The target was a DUF1893 domain-containing protein from a Candidatus Bathyarchaeota archaeon. Its site combined a stretch of strand with neighbouring helices and loops, and the binder was a nanobody.

Target sequence: MKDLKLAEQRLKEKNFNLLIVKDGETIFATKSQGIRGLLQAIEKIGKQLRGSSVADRIVGRAAALLCAYFKASSVFAVTLSEEGEKMLKENEISYRFENRVPNILNYKRTDICPFEKHVMKLTKPEEAYEKLKSFIDSQN

Starting nanobody: QVQLVESGGGLVQVGGSLRLSCVVSGSDFASYLVGWYRQAPGKRREMVADIFFDGNTLYAGSVKGRFTISRDNAKKTSYLQMNNVKPEDTGVYYCRLVDRGSYWGQGTQVTVSS

Folding the sequences together gives this model.
Amino acid sequence: MKDLKLAEQRLKEKNFNLLIVKDGETIFATKSQGIRGLLQAIEKIGKQLRGSSVADRIVGRAAALLCAYFKASSVFAVTLSEEGEKMLKENEISYRFENRVPNILNYKRTDICPFEKHVMKLTKPEEAYEKLKSFIDSQN
Amino acid sequence: QVQLVESGGGLVQVGGSLRLSCVVSGSDFASYLVGWYRQAPGKRREMVADIFFDGNTLYAGSVKGRFTISRDNAKKTSYLQMNNVKPEDTGVYYCRLVDRGSYWGQGTQVTVSS
Repeated sequence: MKDLKLAEQRLKEKNFNLLIVKDGETIFATKSQGIRGLLQAIEKIGKQLRGSSVADRIVGRAAALLCAYFKASSVFAVTLSEEGEKMLKENEISYRFENRVPNILNYKRTDICPFEKHVMKLTKPEEAYEKLKSFIDSQN
Repeated sequence: QVQLVESGGGLVQVGGSLRLSCVVSGSDFASYLVGWYRQAPGKRREMVADIFFDGNTLYAGSVKGRFTISRDNAKKTSYLQMNNVKPEDTGVYYCRLVDRGSYWGQGTQVTVSS
């Protein structure tokens, strides 16, 4: 609870898109858009993410499954999608949010976010990680 | 094995400036968060500044506008530029690297005198 509040406060103070706290200390933060930040955190700091508190501006199904992949303890979302909430609940991750939306849309708001499409039928966090990593890698 | 060595501490007069350095070995460095913390006698260690892999920074409110954290990835070094120092800045300053583990240096003493 205290770590999640700290993560939320620091996220907003500097307009980060993602900020992660563990044991009272920030361990990762970025202004990278979308799911890329969570993938960067997994690649860079690995198992340190276990039990962490994650503040993220936008949490959909993809972000929720990645948080489940590294076994986050709790999540704060500025914007949480219905599918994101479902995945957080199913993976027993405590969460708070400011706004709830049906879907996470692409930048132009013309369609569902490509990351969401890639995981829309996945429930296993490990499969989501591999699929999302492969998708990012294919885009160079 | 990851090693962090702080330097640059010493005696500085109120209102003065001091630059601390943290040289890192045994790590890629460029990919990871580097932070500066400090501890005054009888107080718990507190965050001063963080610099992330992408160059973004975070500062404690008490040092905002006075201290600047930076990094030189080629030299695997982080700097803390301390300007307009105050008596409450006195303490041991520690460098932290967050890669797959959290690593700390042994600290460098900063003493602010009038």

Residues are numbered sequentially along each chain, not by an antibody scheme. All structures and outcomes were computed, and none was confirmed by experiment. Each step mutated the parent, the best design up to then, and was compared with it.

## Step 1: CDR1 and CDR3

The mutations were Ser31 to Leu, Gly101 to Ile and Ser102 to Thr. Ser31 grazed target Lys44, while Ser102 and the Gly101 backbone hydrogen-bonded to target Gln48. The modelled interface improved, and all three were kept. Thr102 retained its bond, Leu31 and Ile101 made only light contact, and binder Arg100 gained packing against target Ile45. The bulkier residues may have steadied the loops.

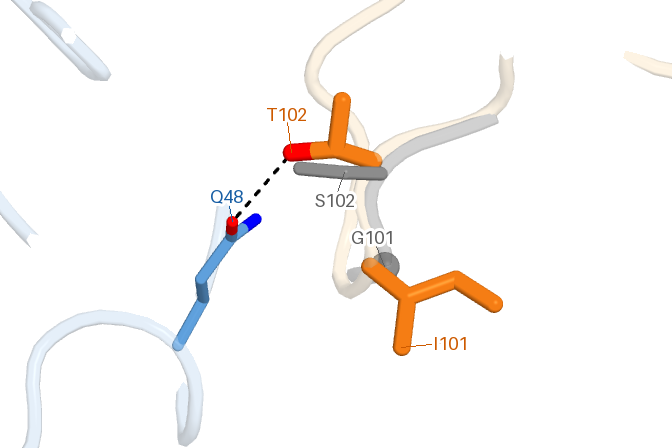
Ser102 to Thr and Gly101 to Ile near Gln48, with old side chains gray, new ones orange and target residues blue. Only one of the repeated predictions is pictured each time, with dashes for its possible hydrogen bonds; only those that persist from model to model count as bonds in the text.

## Step 2: Positions 32, 99 and 100

Tyr32 to Asp, Asp99 to Thr and Arg100 to Asp came together. Tyr32 lay against target Lys44, the Asp99 backbone bonded to Gln48, and Arg100 contacted Ile45 and the Glu43 backbone. Predicted binding was far worse. Thr99 kept the backbone bond, but Asp32 lost steady contact and Asp100 only brushed the target. Short acids probably could not match the originals' reach.

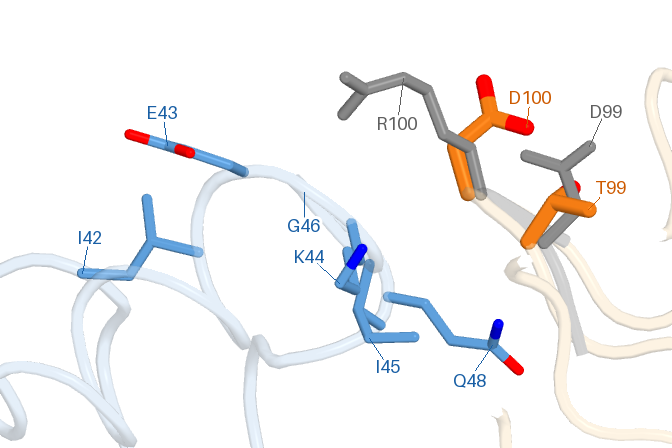
Arg100 to Asp and Asp99 to Thr beside target Glu43, Ile45 and Gln48.

## Step 3: Positions 53 and 59

Phe53, resting on target Phe28 and Lys44, became Tyr, and Tyr59, skimming Glu13, became Thr. The modelled interface was essentially unchanged, so the parent stayed. Tyr53 preserved the packing and added hydrogen bonds to target Thr30 and Gln40, while Thr59 had no steady contact. The new bonds may merely have replaced bonds to water.

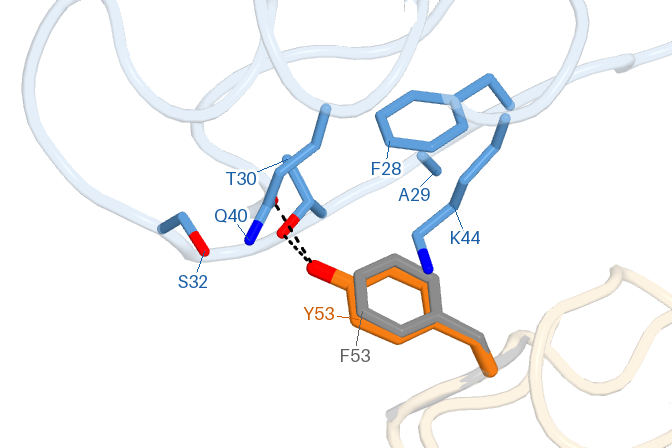
Phe53 to Tyr among target Phe28, Thr30, Gln40 and Lys44.

## Step 4: Position 53

Phe53 to Ser alone replaced the ring lying on target Phe28 and Lys44. The modelled interface deteriorated sharply. Ser53 scarcely reached Lys44, and binder Arg100 traded its Ile45 packing for a backbone bond to Gln48. Serine was probably too small to cover this nonpolar patch.

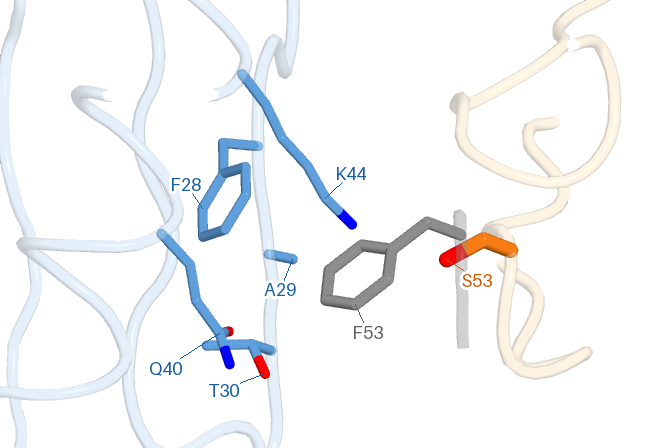
Phe53 to Ser near target Phe28 and Lys44.

## Step 5: Positions 31, 56 and 101

This step combined Leu31 to Ser, Asn56 to Asp and Ile101 to Gly. Leu31 and Ile101 lightly touched the target, while Asn56 packed on its Phe16 and Lys31 and hydrogen-bonded to the latter. The variant was predicted to bind worse. Asp56 formed a salt bridge with Lys31, and the two reverted positions still made light contact, so the contacts did not explain the decline.

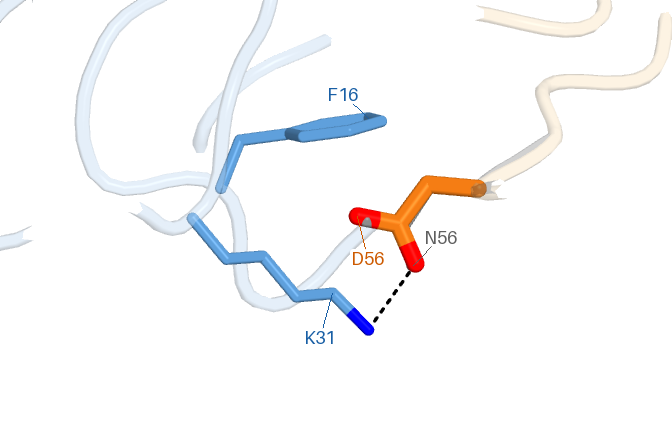
Asn56 to Asp beside target Phe16 and Lys31.

## Step 6: CDR3 arginines

The mutations were Arg96 to Thr and Arg100 to Gly. Arg96 formed a salt bridge with target Glu25 and bonded to the Thr26 backbone, and Arg100 engaged Glu43 and Ile45. Predicted binding was much worse, with no reliable placement of the nanobody. Losing two long, charged anchors at once was the likely cause.

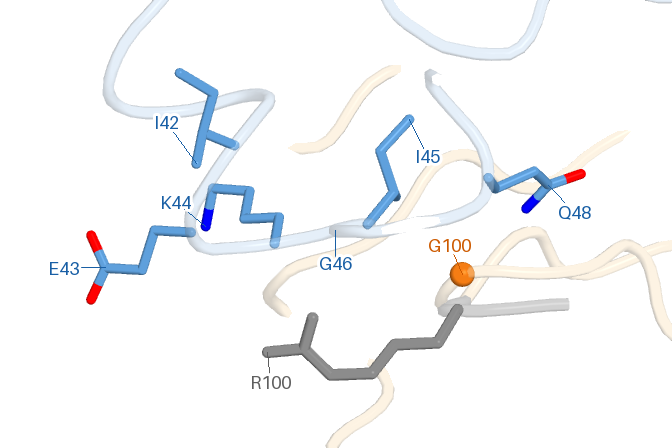
Arg100 to Gly, overlaid on the parent's pose, near target Glu43 and Ile45.

## Step 7: Position 52

Phe52 to Thr changed a residue spanning target Phe16, Thr26, Phe28 and Ala29. The design was predicted to bind better and became the parent. Thr52 packed only on Phe16 and Ala29, and binder Leu33 eased off Ile27. Lost contacts did not explain a gain, but the ring may have crowded the interface.

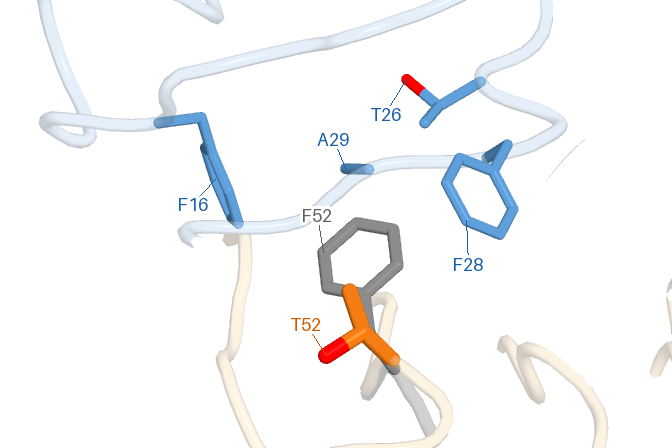
Phe52 to Thr facing target Phe16, Thr26, Phe28 and Ala29.

## Step 8: Positions 56 and 99

Asn56 to Asp was paired with Asp99 to Glu. Asn56 lay on target Phe16 and Lys31, and the Asp99 backbone bonded to Gln48. The modelled interface improved, and both were carried forward. Asp56 added a salt bridge to Lys31, Glu99 kept the backbone bond, and the binder's Leu31 backbone gained one to Lys44. Charge pairing plausibly helped, though the same bridge had appeared in step 5's decline and was never tested alone.

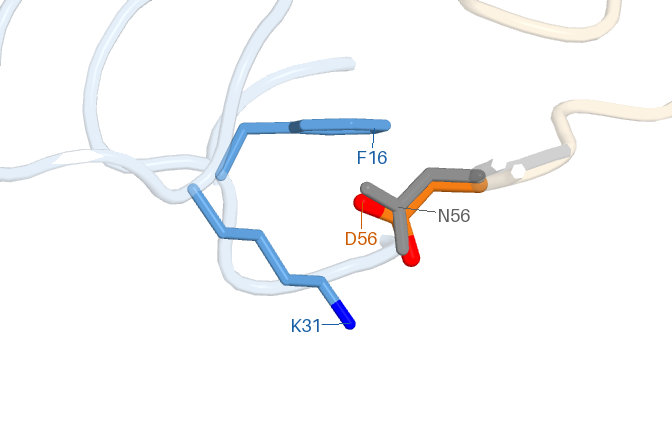
Asn56 to Asp next to target Lys31 and Phe16.

## Step 9: Positions 33, 101 and 102

The mutations were Leu33 to Ile, Ile101 to Thr and Thr102 to Asn. Leu33 skimmed target Thr26 to Phe28, Ile101 grazed Gln48, and Thr102 bonded to it. The variant was predicted to bind far worse. Ile33 packed on Ile27 and Phe28, Thr101 still grazed Gln48, and Asn102 bonded to Glu25 instead. Despite other new contacts, binder Thr52 lost its packing on Ala29 and Asp54 its bond to Thr30, suggesting an unfavorable shift.

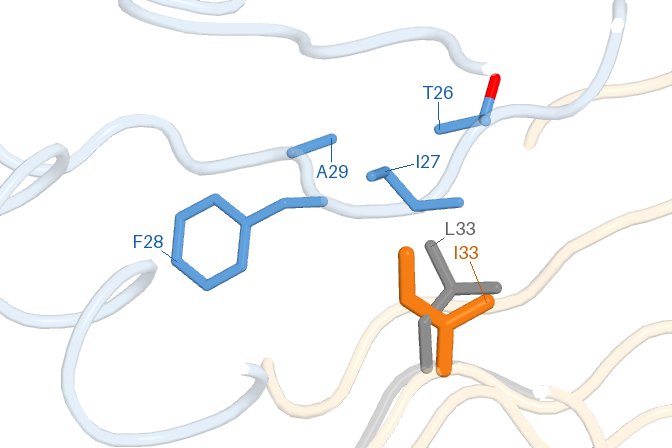
Leu33 to Ile over target Thr26, Ile27 and Phe28.

## Step 10: Positions 33 and 57

Leu33 to Val and Thr57 to Pro altered residues in faint contact with the target strand and Lys14, respectively. The modelled interface deteriorated greatly. Contacts were unchanged and offered no explanation. Proline may have distorted CDR2, or position 33 may have suited β-branched residues poorly, which would also fit step 9.

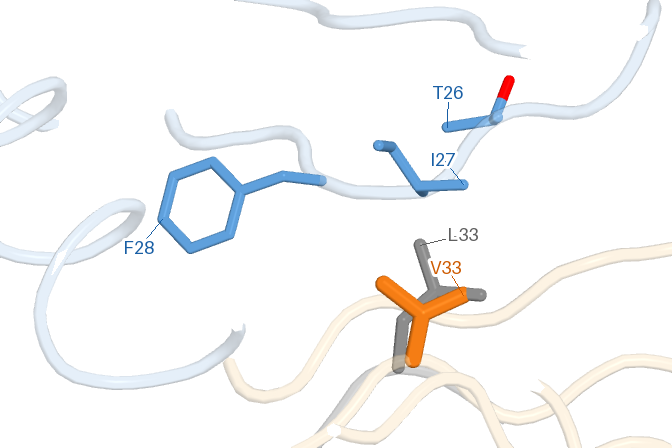
Leu33 to Val against target Thr26, Ile27 and Phe28.

## Step 11: CDR2

This step made Asp50 to Asn, Phe53 to Trp and Asp54 to Ser. Asp50 grazed target Thr26, Phe53 covered Phe28 and Lys44, and Asp54 bonded to Thr30. Predicted binding was far worse, and the binding arrangement was uncertain. Tryptophan may have been too bulky, or either acid may have been needed.

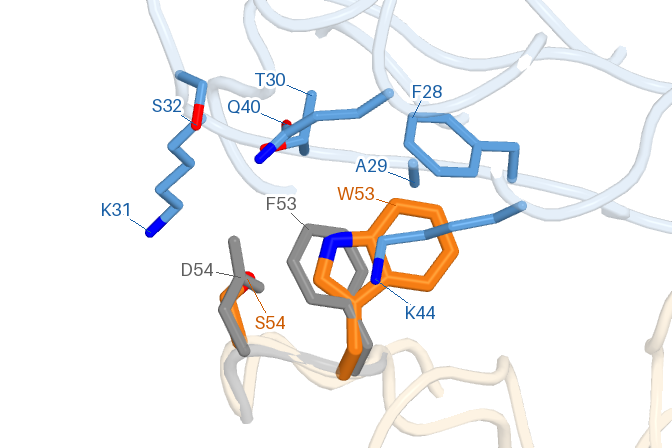
Phe53 to Trp and Asp54 to Ser, overlaid on the parent's pose, near target Phe28, Thr30 and Lys44.

## Step 12: Positions 32 and 52

Tyr32, packed against target Lys44, became Glu, and Thr52, against Phe16 and Ala29, became Ile. A large deterioration of the modelled interface followed. Ile52 kept its partners, but Glu32 had no lasting contact, and the binder's Asp54 and Arg100 lost Thr30 and Ile45, respectively. As in step 2, an acid apparently could not replace a ring lying along the lysine, though neither step isolated this.

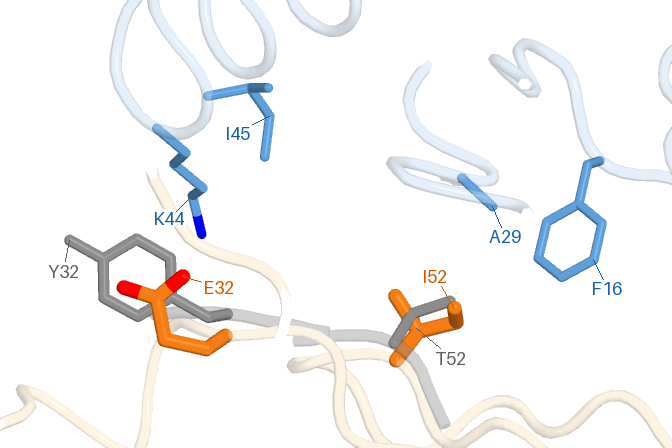
Thr52 to Ile and Tyr32 to Glu near target Phe16, Ala29 and Lys44.

## Step 13: Positions 96 and 98

Arg96 to Tyr and Val98 to Phe replaced the partners of target Glu25, Thr26 and Ile27. The variant was predicted to bind much worse and could not be placed with confidence. Tyrosine cannot form the salt bridge, and two rings may have crowded the strand.

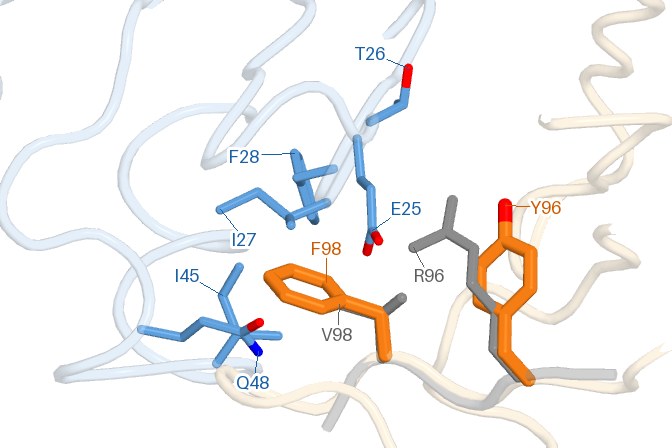
Val98 to Phe and Arg96 to Tyr, overlaid on the parent's pose, beside target Glu25, Thr26 and Ile27.

## Step 14: Positions 56, 58 and 102

The mutations were Asp56 to Glu, Leu58 to His and Thr102 to Asn. Asp56 paired with target Lys31, Leu58 lay on Arg10 and Phe16, and Thr102 bonded to Gln48. The modelled interface deteriorated severely, leaving no dependable pose. A longer acid or a polar ring may have fitted poorly around Phe16, and Asn102 had also featured in step 9.

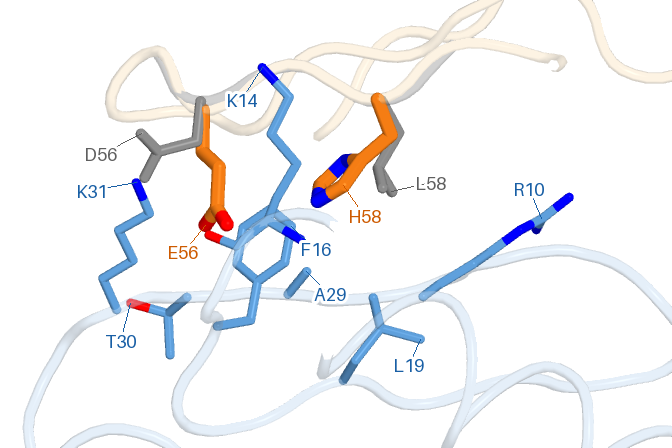
Leu58 to His and Asp56 to Glu, overlaid on the parent's pose, near target Arg10, Phe16 and Lys31.

## Step 15: Position 59

Tyr59 to Ile changed a residue without steady target contact. Predicted binding stayed about level, and the parent was retained. Ile59 also stood clear of the target, probably explaining the tolerance.

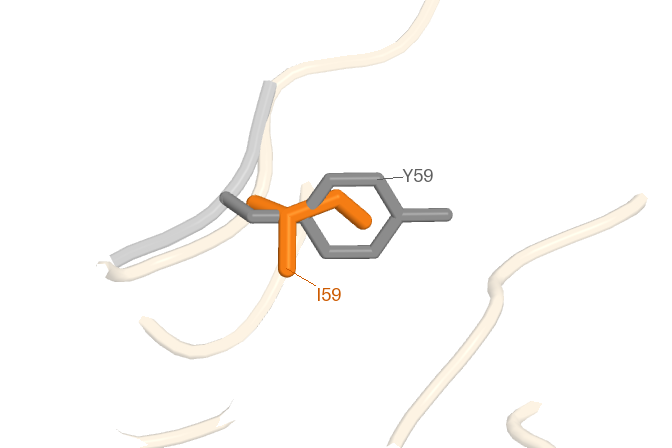
Tyr59 to Ile, with no target residue near enough to draw.

## Step 16: Positions 31, 50 and 53

Leu31 to Phe, Asp50 to Tyr and Phe53 to Ile came together. The Leu31 backbone bonded to target Lys44, Asp50 brushed Thr26, and Phe53 rested on Phe28 and Lys44. Predicted binding was far worse, without a trustworthy pose. Losing the ring at 53 or adding bulk elsewhere could have been responsible.

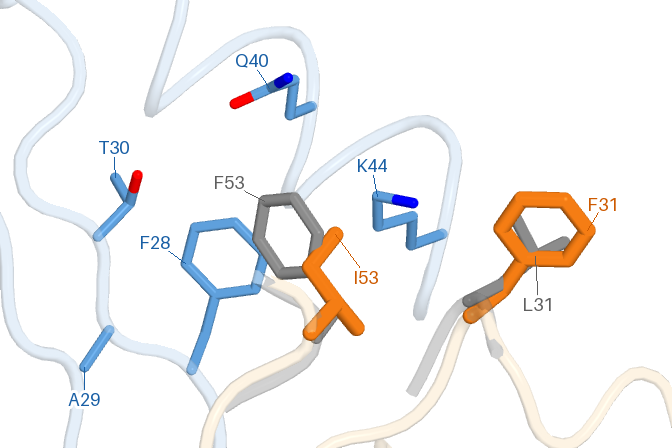
Phe53 to Ile and Leu31 to Phe, overlaid on the parent's pose, near target Phe28 and Lys44.

## The resulting design

The best design came from step 8 and carried Leu31, Thr52, Asp56, Glu99, Ile101 and Thr102. It was predicted to bind far better than the start, with a confidently modelled interface.

Final nanobody: QVQLVESGGGLVQVGGSLRLSCVVSGSDFALYLVGWYRQAPGKRREMVADITFDGDTLYAGSVKGRFTISRDNAKKTSYLQMNNVKPEDTGVYYCRLVERITYWGQGTQVTVSS

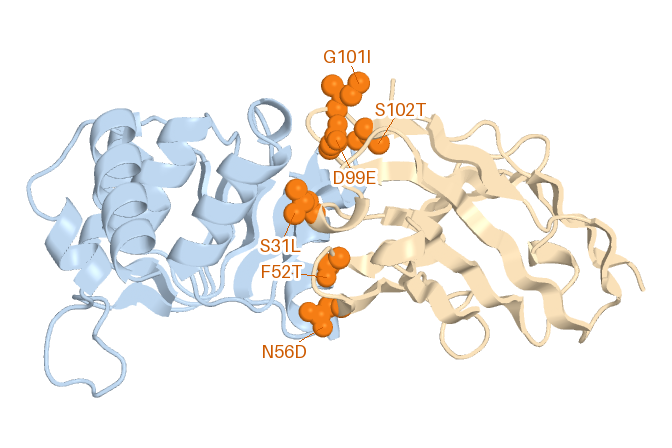
The final complex, with the target pale blue, the binder pale orange and side chains differing from the start as orange spheres.

## What the predictions favored

The clearest preferences were Phe, or possibly Tyr, at binder position 53 over target Phe28 and Lys44, and Thr rather than Phe at 52.

Combined mutations gave less direct support for Tyr32 along target Lys44, Arg96 pairing with Glu25, and Arg100 reaching Glu43 and Ile45. They also favored keeping aliphatic Leu33 and Val98 by the strand and Leu58 on Phe16, with Asp54 bonding to Thr30, Asp56 pairing with Lys31, and Thr102 bonding to Gln48. Position 59 was tolerant.

The predictions argued against Ser at 53 and, more tentatively, acids at 32, loss of either arginine, β-branching at 33, Pro at 57, Asn at 102 and replacement of Asp50. Extra contacts alone did not ensure better predicted binding.